# Antibody binding at a helix and turn of an RsaL-like protein

This site asks a binder to handle charged and nonpolar chemistry side by side. An arginine-rich helix ends in a short turn, where leucines and backbone groups lie near a glutamate and a histidine. The target is an RsaL-like HTH domain-containing protein from Pseudomonadota, and the binder is an antibody Fv.

Target sequence: MHFENWGNAVKLKIYTGEEVRALRRTLGLNQTEFWAHFQTTQSGGSRYESGREIPDPVQVLLNIALATDAKAAAIFDEFRQFGHPKKRTKTAAGEAA

Starting design: VH: QVQLQESGPGLVKPSETLSLTCTVSGFLVGDDIWHWVRQAPGKGLEWLGVIGEDGDTTYNTPFTSRLTISVDTSKNQFSLKLSSVTAADTAVYYCARVYYGAFQHWGQGTLVTVSS VL: EIVLTQSPDFQSVTPKEKVTITCRASQSVGDKLHWYQQKPDQSPKLLIKHASTLASGIPSRFSGSGSGTDFTLTINSLEAEDAATYYCQQSLGLAFTFGQGTKLEIK

Predicted structure:
């Protein structure tokens, strides 16, 4: 997986197609209704639910949509750091930095 | 608009199978997602399970071994079967439609009594 | 399993008064909490969806608030027809659960 865990408490769940299908079904949304929230066609969503690997960007969106409010907020805050210089956390060797 | 109507026997003997049908109007049963809920007399509401437009199901954990939900598109109906019933399964049974997690449409409910 | 606990179990209320019913979730459900009204021998009726959104056709004297674990249903200026049992329901996960119910009676 090319997506890296972010340095704070943000850990992303990797949703399987089966899990998404079950959650969508419980919510009462058909494939067109559900996947439109992720800018994904019904046919694309159907392939994900049937076992096609869900791309990392869609995994991030699924975490925002389906996780706790605290986790969703943390993911959102991490994206809002885009374009702002970020100080690296100190490492064991980072005293020189 | 969407209307749901439960039907089936009101009396079932212990150890037998409770069988109910929900007739849907206003929607095609094969295009949407359908739930069953029950309520024991004087008690609260208990979600039983759901069947999707693709025929796949999710059942509440206590019912996974006894519950079957199915669809008959030719009659625009979906059905519930609960096997090996006891007096504890006496309840009003509702069919329902959920949308974005909320139960928007309910049938009128049918009382099923489990008694010798 | 997410347990929803309502308070009070029962309340006898005078018409025109403000009524508050609470629902507490055993873990955060965000705004995935809904309220229903059930009159005797009737099916439940959706009142509030997603914590605070009034369902279609529901009088404005009903309102909902809260998020996470603590939720409130409010009836401003109770009317006689509001005598019923009220339930909260969560939709966060794969299995829905309901609160135990709050019965309102008119004095």
């Amino acid at each position: 997986m090319h997506f890296e865990n972010w340095g704070n408490a943000v850990k992303l769940k990797i949703y399987t197609g089966e899990e998404v299908r079950a959650l969508r079904r419980t919510l009462g949304l058909n494939q067109t209704e559900f996947w439109a929230h992720f800018q994904t066609t019904q046919s694309g969503g159907s392939r994900y639910e049937s076992g096609r690997e869900i791309p990392d960007p869609v995994q991030v969106l699924l975490n925002i949509a389906l996780a706790t409010d605290a986790k969703a907020a943390a993911i959102f805050d991490e994206f809002r750091q885009f374009g702002h210089p970020k100080k690296r956390t100190k490492t064991a060797a980072g005293e020189a930095a | 608009q969407v209307q749901l109507q439960e039907s089936g026997p009101g009396l079932v003997k212990p150890s037998e199978t409770l069988s109910l049908t929900c007739t849907v109007s206003g929607f095609l049963v094969g295009d949407d997602i359908w739930h069953w809920v029950r309520q024991a007399p004087g008690k609260g509401l208990e979600w039983l399970g759901v069947i999707g437009e693709d025929g796949d199901t999710t059942y509440n954990t206590p019912f996974t071994s006894r519950l079957t939900i199915s669809v008959d598109t030719s009659k625009n109906q979906f059905s519930l079967k609960l096997s090996s019933v006891t007096a504890a399964d006496t309840a009003v049974y509702y069919c329902a439609r959920v949308y974005y997690g909320a139960f928007q449409h309910w049938g009128q409910g049918t009382l099923v009594t489990v008694s010798s | 399993e997410i347990v929803l606990t309502q308070s009070p179990d029962f309340q006898s209320v005078t018409p025109k008064e403000k009524v508050t019913i609470t629902c507490r979730a055993s873990q955060s459900v965000g705004d995935k909490l809904h309220w229903y009204q059930q009159k005797p021998d009737q099916s439940p009726k959706l009142l509030i969806k997603h914590a605070s959104t009034l369902a279609s056709g529901i009088p404005s004297r009903f309102s909902g608030s809260g998020s996470g674990t603590d939720f409130t249903l409010t009836i401003n200026s109770l009317e006689a027809e509001d005598a019923a049992t009220y339930y909260c329901q969560q939709s966060l996960g794969l299995a829905f659960t309901f609160g135990q119910g709050t019965k309102l009676e008119i004095k």

All structures and effects on binding described here are computed predictions, not laboratory measurements. Residues are numbered sequentially along each chain, without an antibody numbering scheme. Each candidate is built from and compared with the working design, meaning the best so far, and its edits carry forward only if it ranks better.

## The turn and the helix before it

Heavy-chain I33D/D56K ranks far worse than the starting design. Before the edits, I33 in CDR-H1 rests against target R25, G28 and L29, while D56 in CDR-H2 forms salt bridges with target R21 and R25. The candidate has no reliable predicted pose. Burying a carboxylate and reversing a paired charge could each be costly, and this comparison cannot separate them.

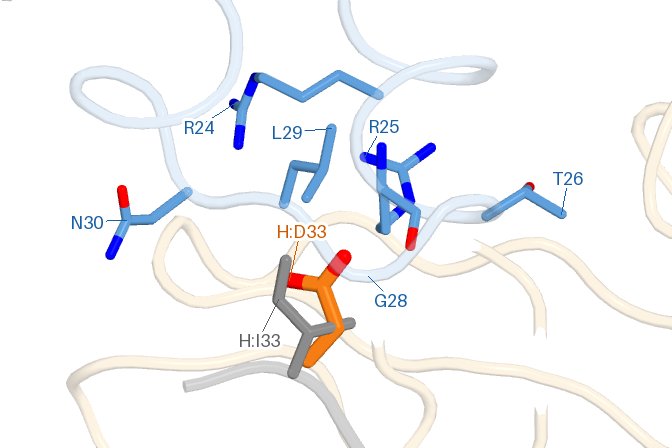
Heavy-chain I33D laid onto the earlier design's pose, with the old side chain gray, the new one orange and target R24 through N30 blue. In every panel, a dashed line is a polar contact in that particular model; the text follows the consensus of the predictions, so the two can differ.

Light-chain L94Y leaves the ranking about level and is not kept. Like leucine, the tyrosine in CDR-L3 lies against target A22 and L23 and has a backbone hydrogen bond to T26. It also reaches target E19, with no evident benefit.

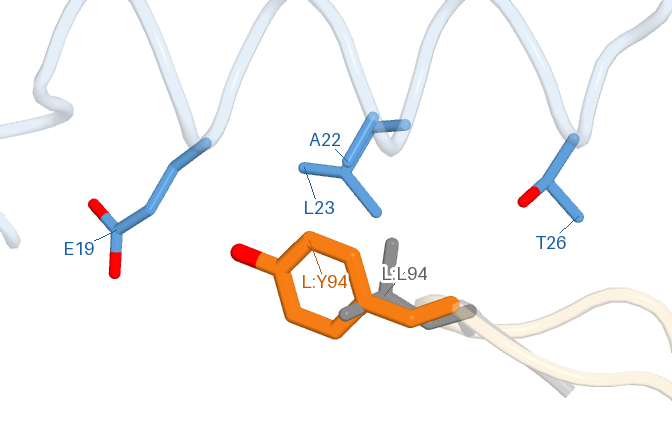
Light-chain L94Y beside target E19, A22, L23 and T26.

## CDR-H3 against the turn

Predicted affinity falls with heavy-chain Y100D and light-chain G93I together. Aspartate preserves the main-chain hydrogen bond to target L27 but gives up the tyrosine's packing against L29 and H37 and its hydrogen bond to H37. Light-chain I93 only grazes target T26, and several neighboring contacts shift. The missing ring is a plausible cause, though it is not isolated here.

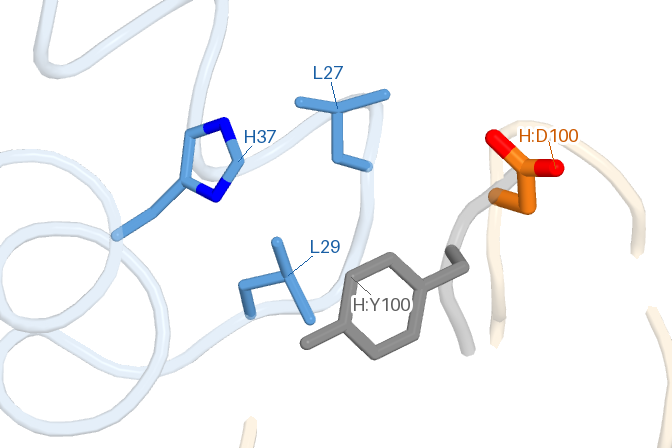
Heavy-chain Y100D with target L27, L29 and H37.

On its own, heavy-chain Y99G ranks worse. The tyrosine covers target L29 and E33 and hydrogen-bonds to E33, whereas glycine just brushes L27. Heavy-chain V50 also loses contact with target R25, and light-chain L94 its bond to target T26, suggesting that the ring helps seat the wider interface.

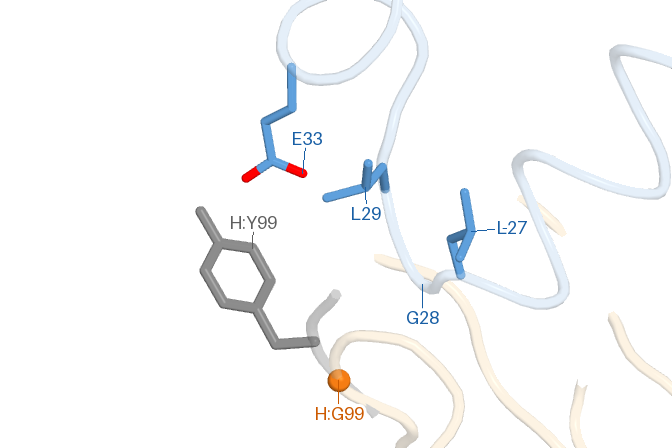
Heavy-chain Y99G near target L27, G28, L29 and E33.

Heavy-chain D56K/Y100F ranks about the same, so the working design stands. Phenylalanine retains the packing against target L29 and H37 and the backbone bond to L27, which suggests that the hydroxyl is dispensable. K56 loses the salt bridges and brings a positive charge near target R21. Elsewhere, target E33 pairs with heavy-chain R97, perhaps in compensation, although it also nears the like-charged heavy-chain D32.

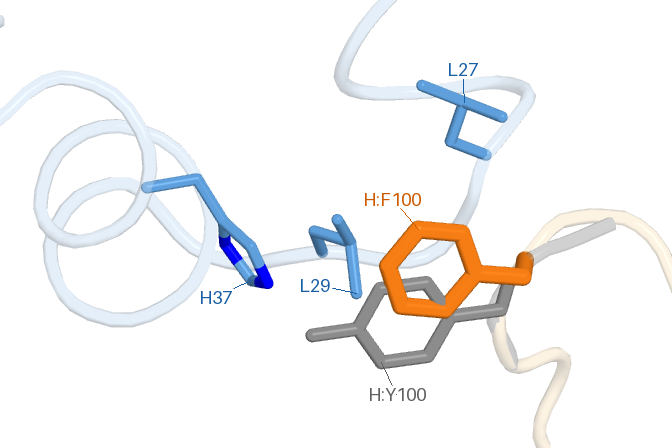
Heavy-chain Y100F alongside target L27, L29 and H37.

With heavy-chain Y100G, predicted affinity falls sharply, and the complex cannot be placed with confidence. Glycine removes the ring that lies against target L29 and H37. It also makes a loop more flexible, which may unsettle the backbone pairing with target L27.

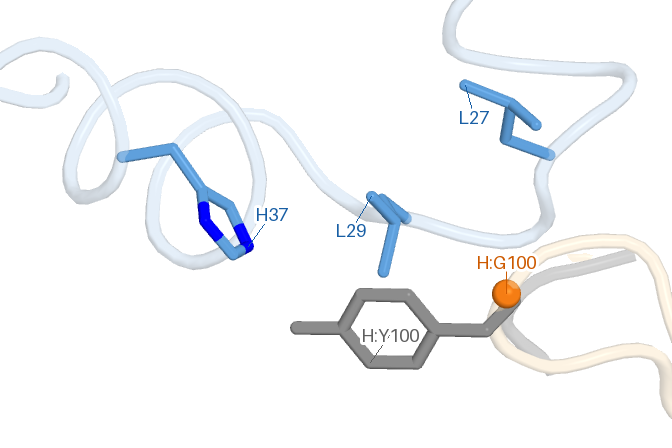
Heavy-chain Y100G shown with target L27, L29 and H37.

## The light-chain edge and the arginine face

The candidate carrying light-chain G30Y ranks worse. This CDR-L1 glycine scarcely reaches target D69, while the tyrosine settles against target T68. The contacts do not explain the decline.

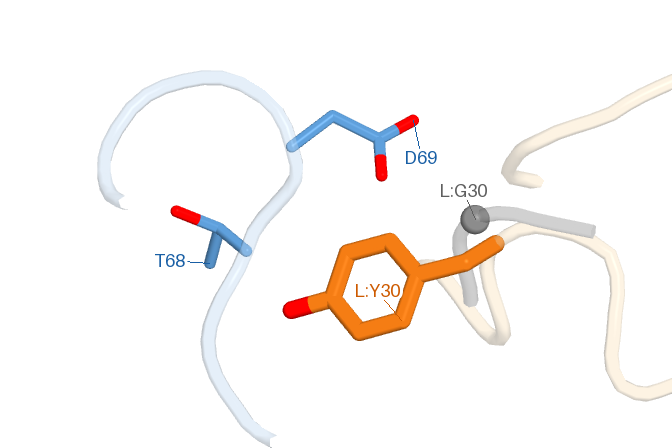
Light-chain G30Y near target T68 and D69.

Heavy-chain V50R/G52D ranks far worse. In the working design, both CDR-H2 residues face target R25, V50 packing against it and G52 making only glancing contact. No dependable pose emerges for the candidate. Larger side chains may crowd the target arginine, and a new arginine could repel it, but neither edit is tested alone.

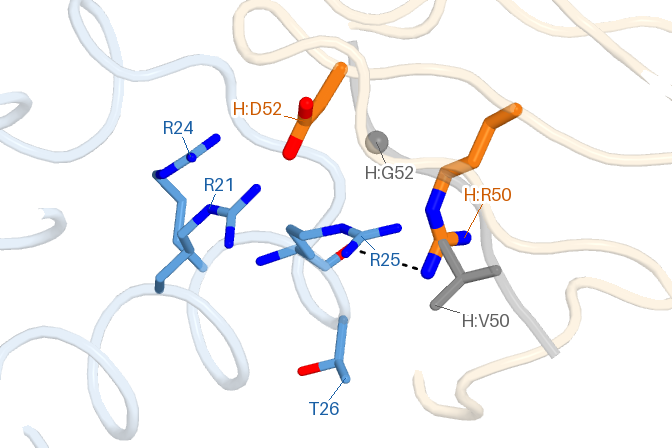
Heavy-chain V50R/G52D with target R21, R24, R25 and T26.

Combining heavy-chain D56K with light-chain L94Y leaves predicted affinity essentially unchanged, and neither edit is adopted. K56 exchanges the salt bridges for a backbone hydrogen bond to target R25, while Y94 maintains the contacts with target A22, L23 and T26. Since L94Y alone is also neutral, the acid at heavy-chain 56 appears less important than its salt bridges suggest.

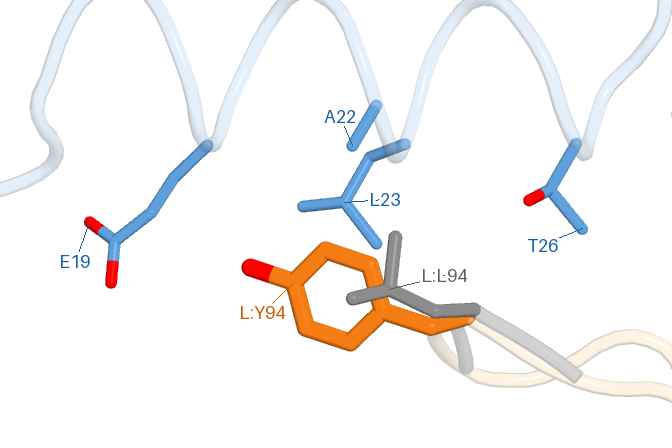
Light-chain L94Y next to target E19, A22, L23 and T26.

For heavy-chain I33D/V50N, predicted affinity falls steeply. Polar groups replace the nonpolar side chains that meet target R25 and, in the case of I33, G28 and L29. The resulting pose is too uncertain to interpret. Both candidates containing I33D fare badly, which points to a poor site for an acid, although each carries another edit.

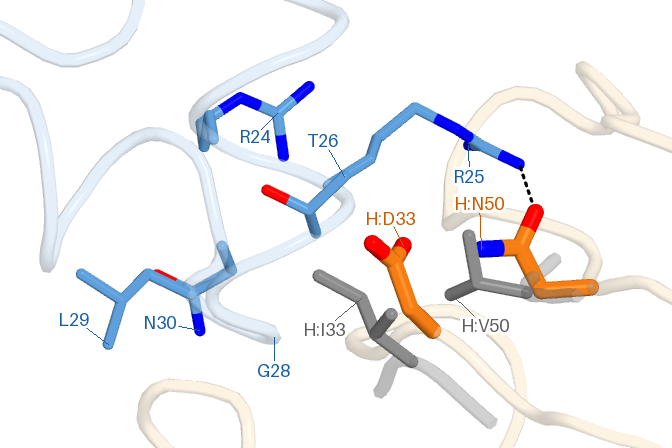
Heavy-chain I33D/V50N with the target stretch from R24 to N30.

## CDR-H1 across the helix end

Heavy-chain H35W ranks better and becomes the working design. Histidine only skims target R25 and T26, whereas tryptophan packs against T26, probably filling space beside it. Heavy-chain D54 gains a salt bridge to target R24, and the backbone bond to target T26 passes from light-chain L94 to G93. The new pose also puts heavy-chain D32 close to target E33, acid against acid.

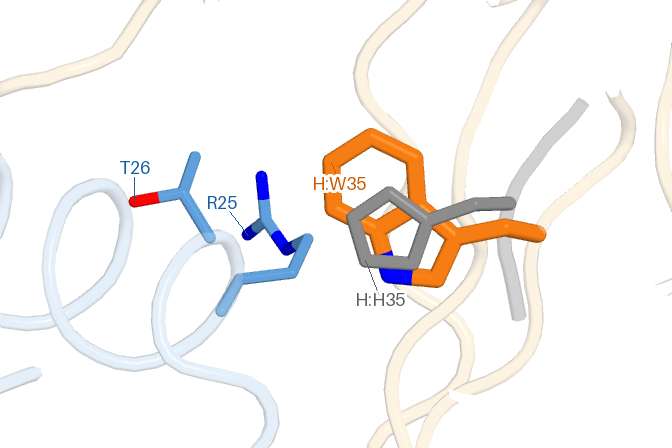
Heavy-chain H35W beside target R25 and T26.

With heavy-chain D32Y/W35F, predicted affinity rises, and both edits carry forward. Y32 touches target N30 and E33 only lightly but removes the like-charge pairing. F35 still packs against target T26, while the bridge from heavy-chain D54 to target R24 disappears. Relief of repulsion, a better-fitting ring or both could account for the gain.

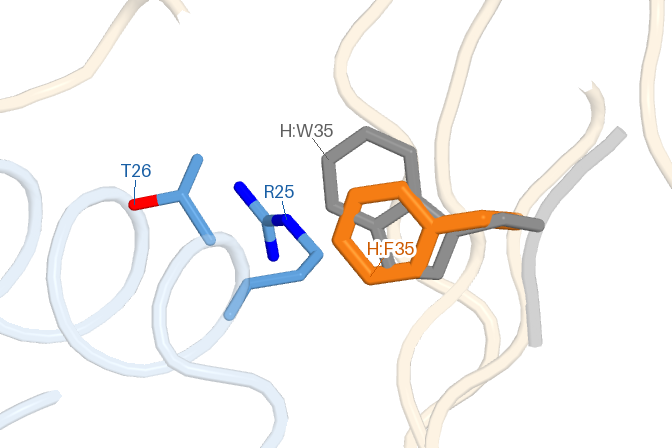
Heavy-chain W35F with target R25 and T26.

Heavy-chain I33P/E53D ranks better and is taken into the working design. Proline covers target R25, G28 and L29 as isoleucine does. The shorter acid keeps the salt bridge to target R24 but lets go of N30 and the Q31 backbone. Nearby, heavy-chain Y32 gains a hydrogen bond to target E33, heavy-chain D54 meets target R21, and heavy-chain D56 trades packing against target R25 for a backbone bond. Proline may steady the loop, but the credit belongs to the pair.

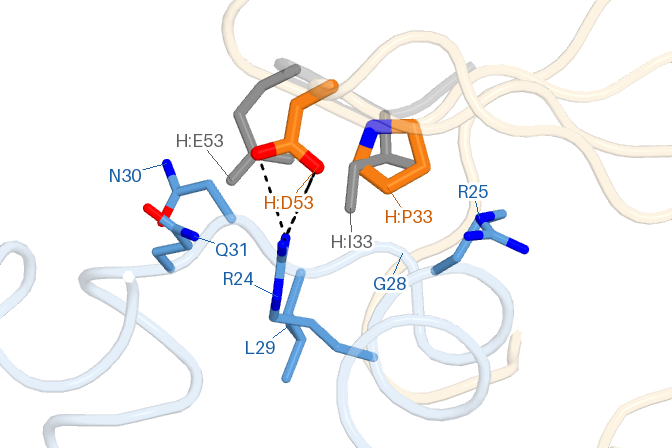
Heavy-chain I33P/E53D among target R24, R25, G28, L29, N30 and Q31.

The heavy-chain P33E/F35H candidate ranks far worse and yields no trustworthy pose. It puts a charge where proline meets target R25, G28 and L29, and returns a more polar ring to the position facing target T26. The result fits a preference for nonpolar contact here, without showing which edit costs more.

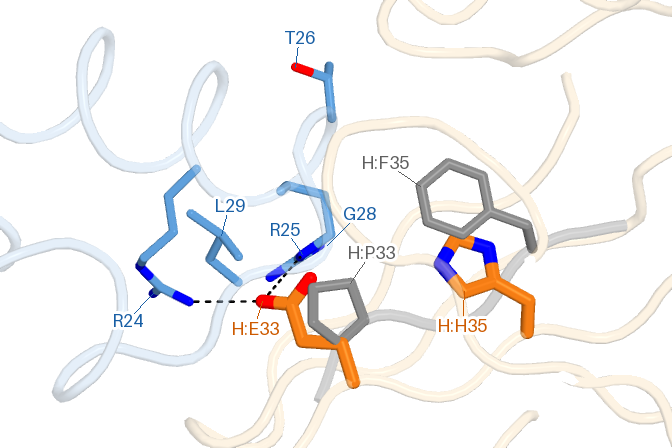
Heavy-chain P33E/F35H with target R24, R25, T26, G28 and L29.

## Contacts flanking the helix end

Predicted affinity falls for heavy-chain D56K/Y100D. Backbone bonds to target R25 and L27 survive, but the salt bridges from position 56 and the ring contacts with target L29 and H37 are gone. Heavy-chain Y32 also loses its bond to target E33. Because D56K is tolerated alongside Y100F, albeit in an earlier background, loss of the ring is the likelier cause.

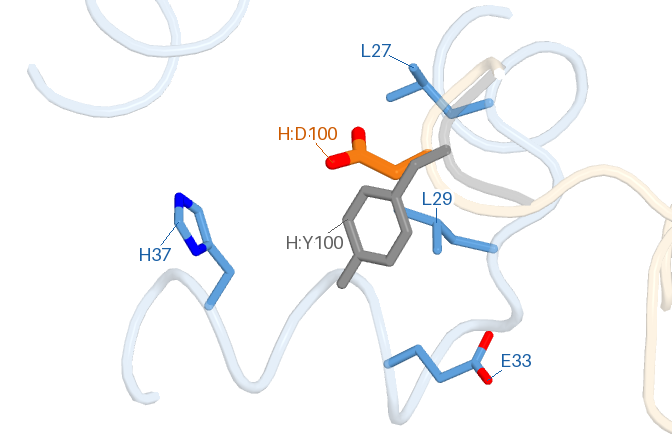
Heavy-chain Y100D near target L27, L29, E33 and H37.

Light-chain F96L makes no clear difference to the ranking, and phenylalanine stays. Leucine hardly reaches target T26, where the ring makes a packing contact, while heavy-chain D53 picks up target N30. This CDR-L3 position seems able to accept a smaller hydrophobic residue.

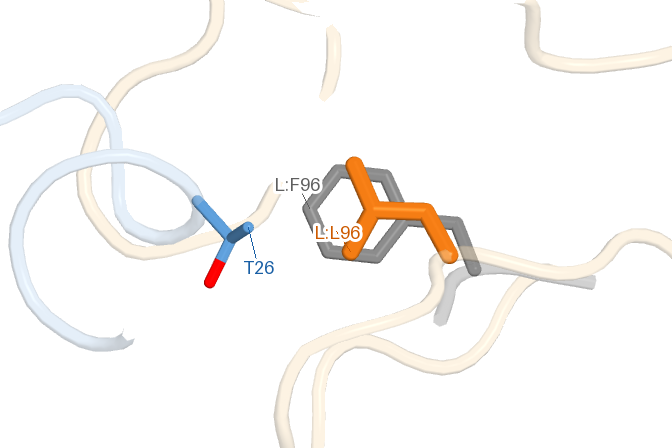
Light-chain F96L beside target T26.

Heavy-chain Y32N/T58K ranks worse. In the working design, Y32 lies against target N30 and E33 and hydrogen-bonds to E33, while T58 hydrogen-bonds to target R25. Their replacements make only faint contact, and heavy-chain D56 and T57 lose their backbone bonds to target R25. Asparagine may be too short, and lysine may be unwelcome beside an arginine.

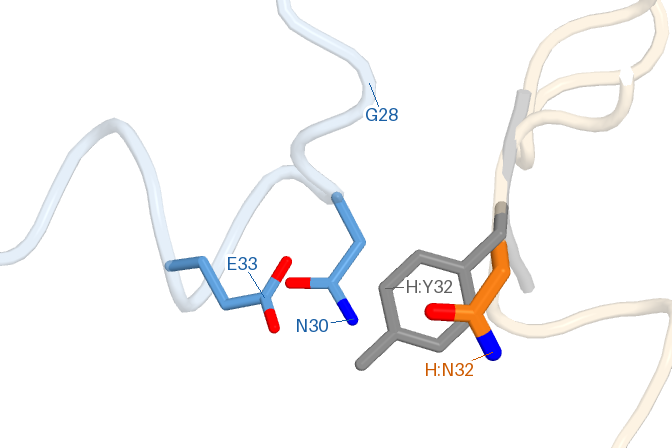
Heavy-chain Y32N with target G28, N30 and E33.

Heavy-chain G52S/V98L brings a large fall in predicted affinity. Serine adds a hydrogen bond to target R25, which glycine hardly contacts, and leucine extends the valine's packing from target G28 to L27 as well. However, heavy-chain Y32 loses its hydrogen bond to target E33, and heavy-chain P33 and F35 lose their packing against target R25 and T26, respectively. Added bulk at either position may displace CDR-H1, outweighing the local gains.

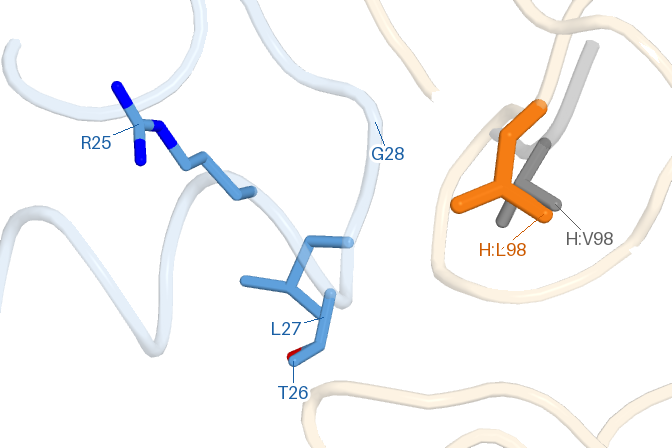
Heavy-chain V98L alongside target R25, T26, L27 and G28.

## The whole interface

The best design carries heavy-chain D32Y/I33P/H35F/E53D with an unchanged light chain. It ranks far better than the start, and its interface is predicted with confidence.

Final design: VH: QVQLQESGPGLVKPSETLSLTCTVSGFLVGDYPWFWVRQAPGKGLEWLGVIGDDGDTTYNTPFTSRLTISVDTSKNQFSLKLSSVTAADTAVYYCARVYYGAFQHWGQGTLVTVSS VL: EIVLTQSPDFQSVTPKEKVTITCRASQSVGDKLHWYQQKPDQSPKLLIKHASTLASGIPSRFSGSGSGTDFTLTINSLEAEDAATYYCQQSLGLAFTFGQGTKLEIK

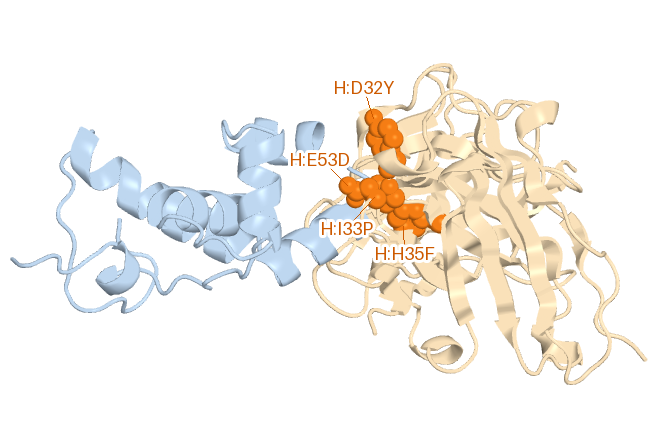
The whole final complex, with the target pale blue, the binder pale orange and side chains that differ from the start as orange spheres.

The predictions favor a close, largely nonpolar fit around target R25 through L29. CDR-H3 supplies backbone hydrogen bonds from heavy-chain 100 and 101 to target L27, together with rings at heavy-chain 99 and 100 that cover target L29, E33 and H37. Phenylalanine appears to serve at 100 in place of tyrosine. In CDR-H1, the favored combination is tyrosine at 32 facing target E33, proline at 33 over the turn, and a hydrophobic aromatic at 35 against target T26. Only at 35 is a gain traced to a single edit.

On the arginine face, the best design pairs heavy-chain D53, D54 and D56 with target R21, R24 and R25, and keeps the small, uncharged heavy-chain V50, G52 and T58 around target R25. Heavy-chain 56 tolerates lysine in some combinations, and light-chain 94 and 96 accept the substitutions tried.

The predictions argue against removing the CDR-H3 rings or placing tyrosine at light-chain 30. Paired edits also warn against an acid at heavy-chain 33, charged or polar replacements at heavy-chain 50, and extra bulk at heavy-chain 52 and 98. A new contact appears to be worth little if it disturbs the packing around the helix end.